# Fitting a minibinder to a DUF995 domain

How does a small protein grip a surface where greasy and charged groups lie side by side? This site, on a DUF995 domain-containing protein from Hydrogenophaga, consists of strands and loops that mix aromatic rings with arginine, lysine and acidic side chains. A binder has to cover the nonpolar parts without leaving buried polar groups short of partners.

Target sequence: MRVSLALTSFLFCLCSASAQTTFPTEYPAEATAIAGTDLTARLAGKVFTVKSATNGNWRLEFDNRGYVFVDTDQGFRDNGPWLVEGEKWCTKLPKAGDNCSELYAVGNVLYYKRARNGEVVPMTLR

Starting binder sequence: MEEYTEEDLLIIFLKGLIEYIDYLKKYDPELVKEAKKIYYEVSKRLFKVRGYPDSNDYEDENYL

The binder has 64 residues and meets the target through two helices and a C-terminal loop. All structures and binding effects here are computed and, however plausible, have not been measured. Each variant is compared with the reference, the best design up to that point.

## The loop and the second helix

How does N56P affect the binder's affinity for the target? It has no discernible predicted effect. In the binder's loop, the backbone of Asn56 hydrogen-bonds to target Lys95, whereas proline only grazes Gly75 and Lys95. Binder Tyr39 gains a hydrogen bond to target Asn79, which may offset the loss. Asparagine stays.

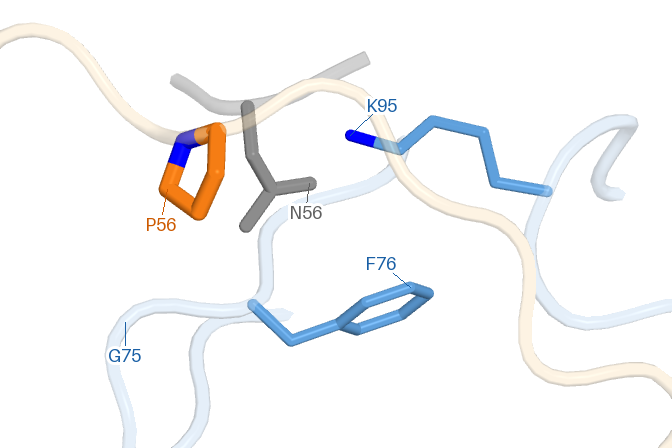
N56P near target Gly75, Phe76 and Lys95, with the old side chain in gray, the new one in orange and target residues in blue. Each close-up shows one of several predicted models, with close polar atoms joined by dashes; the text follows the consensus of the predictions, so the two can differ.

Is L46Y a substitution I'd regret ordering? Probably, since predicted binding gets worse. Leu46, on the binder's second helix, rests against target Phe69. The model cannot place the tyrosine with confidence, so the contacts give no firm explanation, though a larger, rigid ring may be hard to accommodate here. The reference keeps leucine.

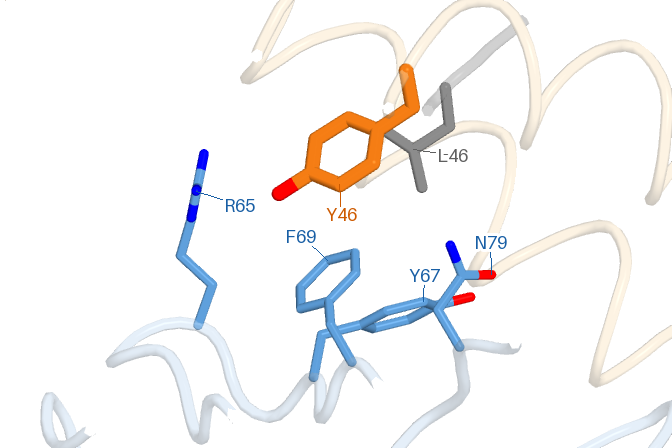
L46Y with target Arg65, Tyr67, Phe69 and Asn79.

Does S55T improve binding, or is it a liability? Neither, as it is predicted to be neutral. Serine and threonine at this binder loop position both lie against target Arg77, and the added methyl group finds no new partner. Serine is retained.

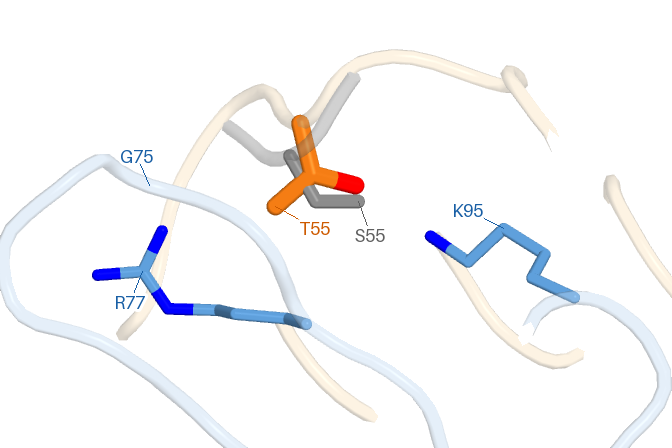
S55T beside target Gly75, Arg77 and Lys95.

Would L64M disrupt binding? No, modelled binding looks undisturbed. The binder's terminal leucine touches target Leu60 and Leu93. Flexible methionine keeps both, reaches Trp89, Thr91 and Asn99, and hydrogen-bonds through its backbone to Arg114. The contacts do not explain why this wider reach brings no benefit, and leucine remains.

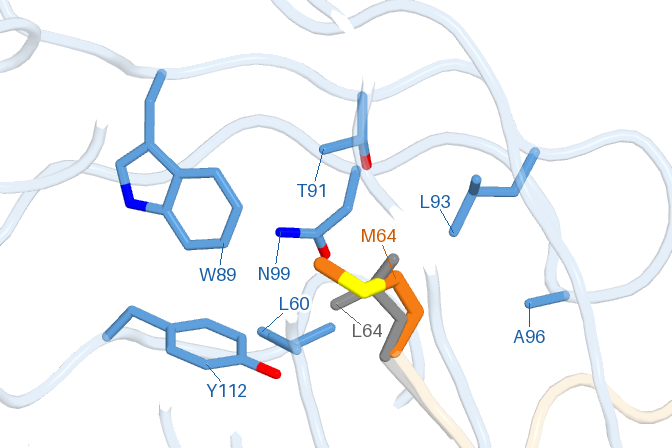
L64M among target Leu60, Trp89, Thr91, Leu93 and Asn99.

## Where the helices meet the strands

If K15R were made, would the binder be stronger or weaker? Stronger, by prediction. Lys15, on the binder's first helix, lies against target Tyr67 and hydrogen-bonds to the backbone of Arg65. Arginine does the same and also bonds to the backbone of Gly66. Its flat guanidinium group can donate to neighboring carbonyls at once, which probably anchors the helix better without changing the charge. This variant becomes the reference.

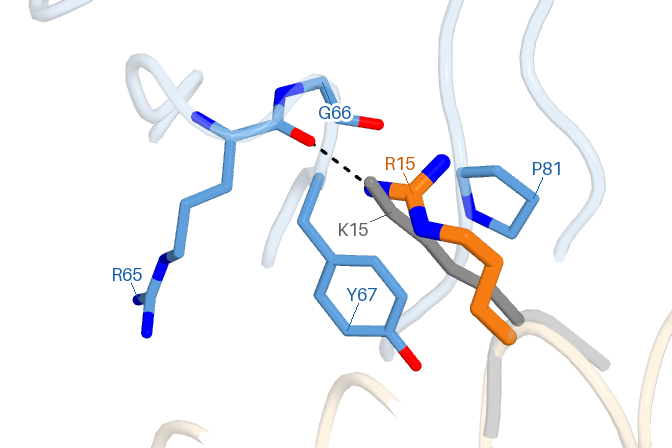
K15R with target Arg65, Gly66, Tyr67 and Pro81.

In your opinion, does F47K push affinity up or down? Far down, according to the prediction. Phe47, on the binder's second helix, covers target Phe69, Arg77, Asp78 and Asn79. Lysine keeps only the contact with Arg77 and brings its positive charge close to target Lys95. Binder Ser43 also loses its hydrogen bond to target Asn79. Lost aromatic packing and charge repulsion are likely to compound each other, and the substitution is rejected.

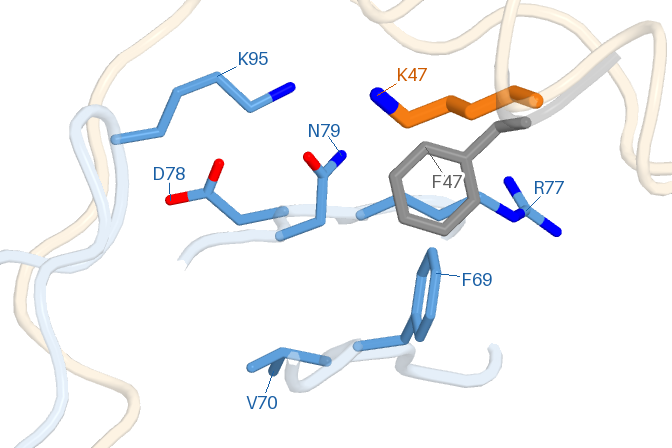
F47K with target Phe69, Arg77, Asp78, Asn79 and Lys95.

What does D8S do to affinity? Nothing discernible in the prediction. Asp8, on the binder's first helix, forms a salt bridge with target Arg65, which serine scarcely reaches. Binder Glu7 pairs with the same arginine and may make the aspartate dispensable. The reference is unchanged.

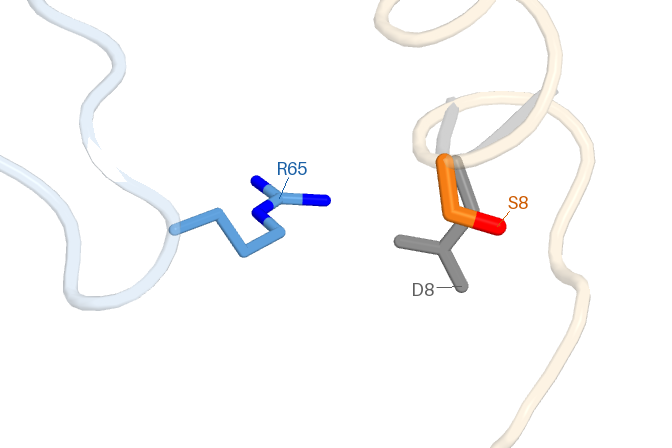
D8S next to target Arg65.

## The aromatic surfaces

Would I regret ordering Y63F? No, it is expected to improve binding. Near the binder's C-terminus, Tyr63 sits against target Trp58, Thr72 and Phe76. Phenylalanine keeps these neighbors and adds Val70 and Ala96, while its backbone trades a hydrogen bond with Trp58 for bonds with Ala96 and Arg114. Removing the hydroxyl plausibly lets the ring settle into a largely nonpolar pocket. The loop also adjusts, and binder Asp60 gains a salt bridge with target Arg116. Y63F joins K15R in the reference.

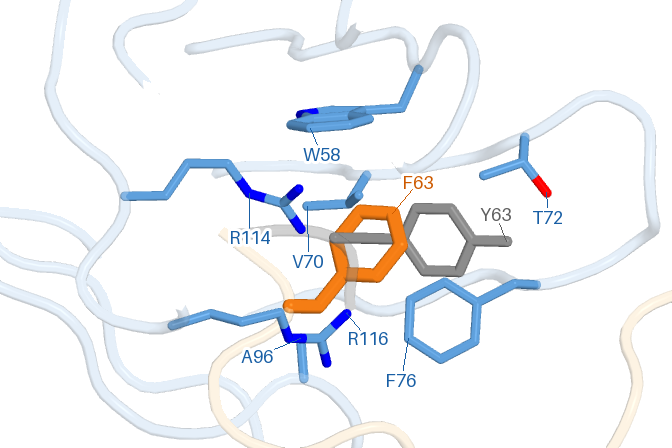
Y63F among target Trp58, Val70, Thr72, Phe76, Ala96 and Arg114.

Is F47W an improvement or a liability? It improves predicted binding. Like the binder's Phe47, tryptophan covers target Phe69, Arg77 and Asp78, but it gives up packing against Asn79 and extends to Val70 and Asp71. Taken with the lysine result, this suggests that the patch rewards a broad, uncharged aromatic face. The reference now carries F47W as well.

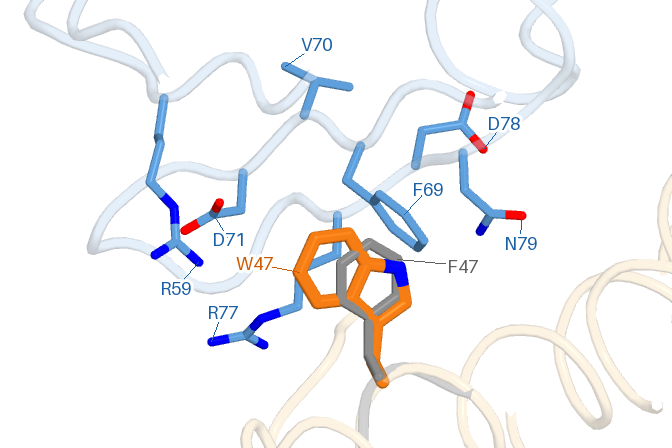
F47W with target Phe69, Val70, Asp71, Arg77, Asp78 and Asn79.

## The first helix and the nearby lysines

Would I18Y disrupt binding? Yes, the model predicts weaker binding. Ile18, on the binder's first helix, nestles against target Pro81, Lys92 and Pro94. Tyrosine keeps these contacts and adds a hydrogen bond to Asp98, but its neighbors shift. Binder Asp22 no longer packs against target Lys92, and binder Tyr39 exchanges its hydrogen bond to target Asp78 for one to Tyr67. The bulkier ring may cost more in rearrangement than its new bond repays, so isoleucine stays.

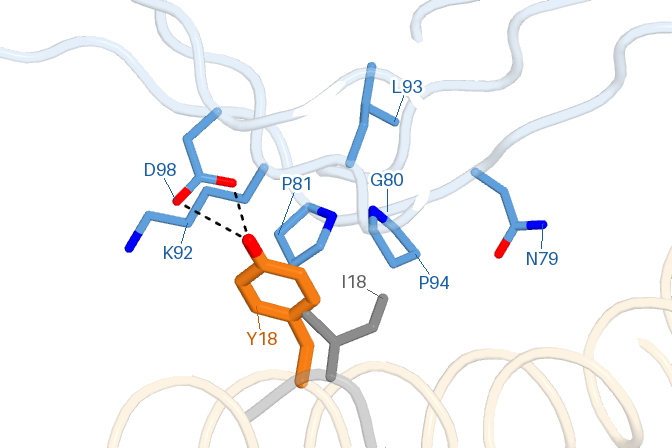
I18Y with target Pro81, Lys92, Pro94 and Asp98.

Would you call the D22S variant a stronger or weaker binder? Neither, as its computed binding is comparable. Asp22, further along the same binder helix, forms a salt bridge with target Lys92 but also sits near the like charge of Asp98. Serine sheds both interactions, and binder Glu19 takes up the bridge to Lys92. These effects may roughly cancel, and aspartate is kept.

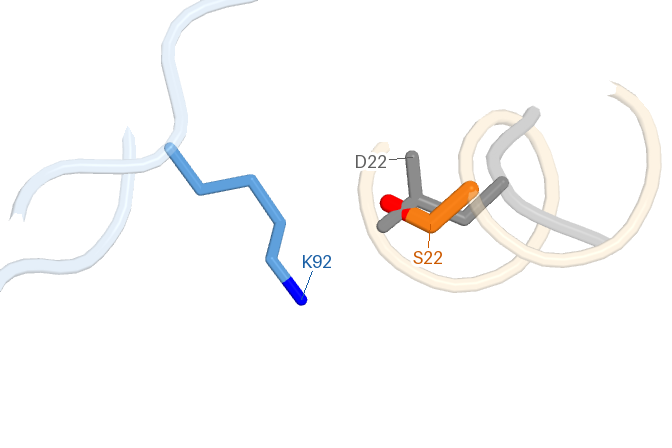
D22S beside target Lys92.

## The edges of the interface

Which way do you think D54P pushes affinity? In neither direction, the prediction suggests. This binder loop position hydrogen-bonds to target Arg77 through its backbone, and proline preserves that bond. Because proline has no amide hydrogen, the bond presumably uses the carbonyl oxygen, which would explain why the side chain matters little. Asp54 remains.

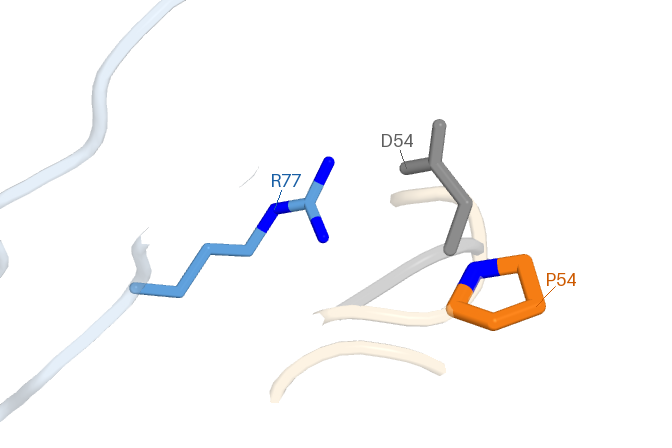
D54P next to target Arg77.

How does affinity respond to E7A? No clear change is predicted. Glu7, early in the binder's first helix, forms a salt bridge with target Arg65, while alanine makes no lasting contact. This mirrors D8S: either acid seems expendable while the other is present, although no variant removes both. The reference keeps Glu7.

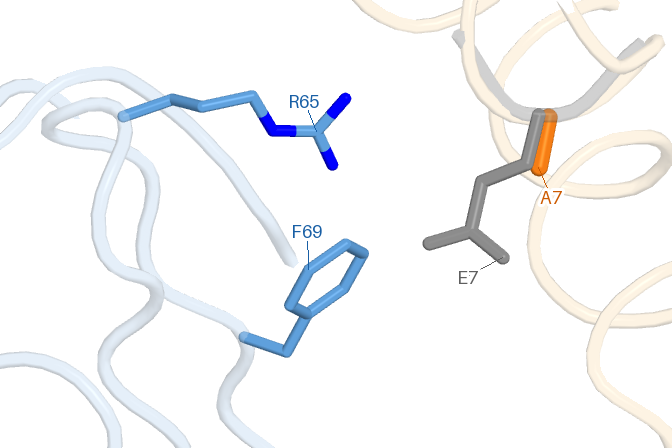
E7A with target Arg65 and Phe69.

Is L64F an order I'd come to regret? Not really, since expected binding is about the same. In the current reference, binder Leu64 contacts target Trp58, Leu60, Trp89, Thr91 and Asn99. Phenylalanine exchanges Trp58 and Thr91 for Leu93 and Ala96, and its backbone bonds to Ala115 in place of Tyr112 and Arg114. As with methionine, the chain end seems able to fit a different hydrophobic shape about equally well. Leucine is retained.

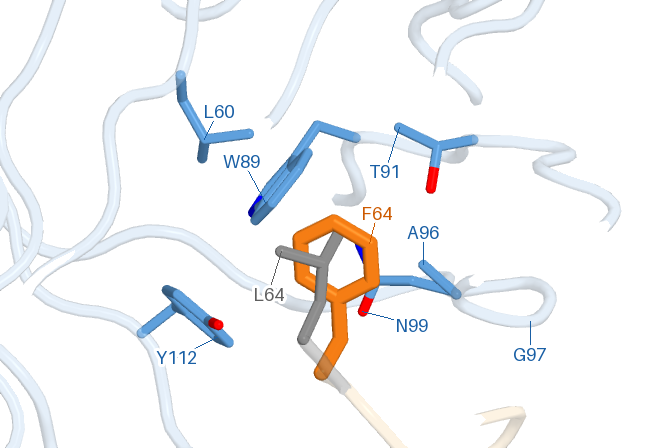
L64F among target Leu60, Trp89, Thr91, Ala96 and Asn99.

Does Y58D help binding or hurt it? Neither, in the model. Tyr58, in the binder's loop, leans on target Phe76, whereas aspartate has no stable partner. The loop rearranges so that binder Glu61 lies against Phe76 and bonds to the backbone of target Lys95, perhaps making up for the missing ring. The substitution is not carried forward.

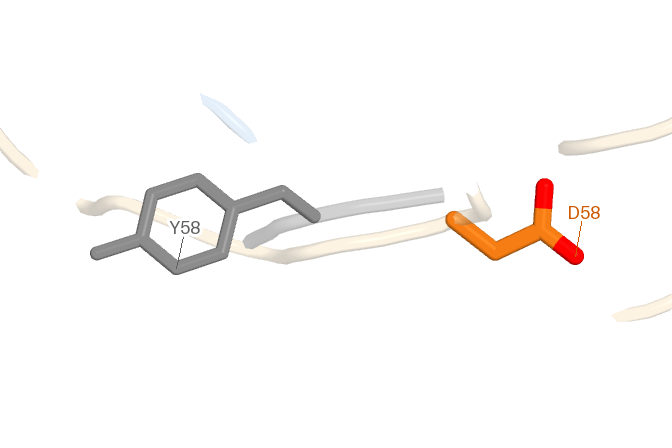
Y58D, with the old binder laid onto the new pose and no target residue close enough to be drawn.

Would S55M interfere with binding? No, predicted binding is much as before. Methionine keeps the contact that binder Ser55 makes with target Arg77 and stretches to Lys95, while binder Tyr39 loses a hydrogen bond to the backbone of target Asn79. Together with S55T, this points to a tolerant position where extra nonpolar bulk earns little. Serine stays.

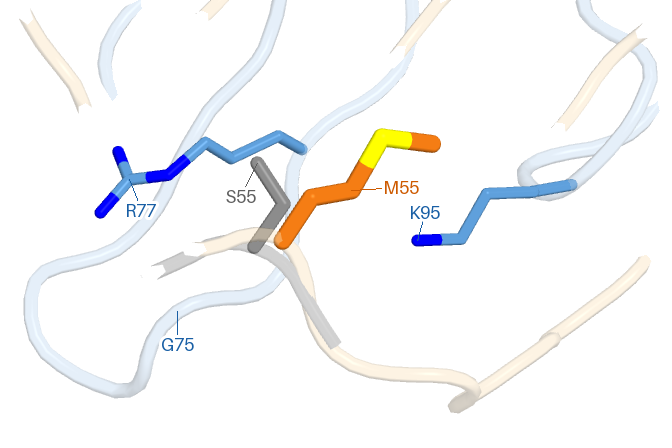
S55M beside target Gly75, Arg77 and Lys95.

## What this target wants

The best design overall combines K15R, F47W and Y63F. It is predicted to bind far better than the starting binder, and its interface is modelled with confidence.

Final binder sequence: MEEYTEEDLLIIFLRGLIEYIDYLKKYDPELVKEAKKIYYEVSKRLWKVRGYPDSNDYEDENFL

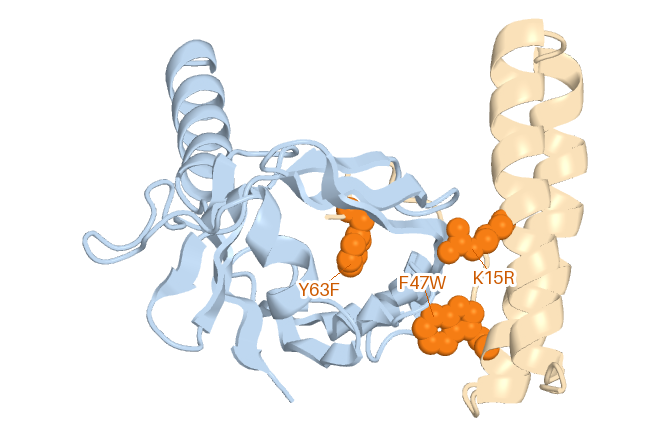
The whole final complex, with the target in pale blue, the binder in pale orange and side chains that differ from the start as orange spheres.

The predictions favor three anchors on the binder. Position 47 prefers a broad aromatic ring, tryptophan being the best tried, over target Phe69, Val70 and Arg77. Position 63 prefers phenylalanine to tyrosine in the pocket around target Trp58, Val70 and Phe76. Position 15 prefers arginine, which lies on target Tyr67 and bonds to the backbone of Arg65 and Gly66.

Around these anchors, the predictions favor keeping the aliphatic binder residues Ile18, against target Pro81 and Pro94, and Leu46, against target Phe69. Binder position 64 accepts leucine, methionine or phenylalanine. Binder Tyr39 and Ser43 supply hydrogen bonds around target Asp78 and Asn79, though no variant tests them.

The individual salt bridges from binder positions 7, 8 and 22 appear optional, and loop positions 54, 55, 56 and 58 tolerate the substitutions tried, one at a time. The changes to avoid, on these predictions, are tyrosine at binder position 18 or 46 and, above all, lysine in place of the aromatic ring at position 47.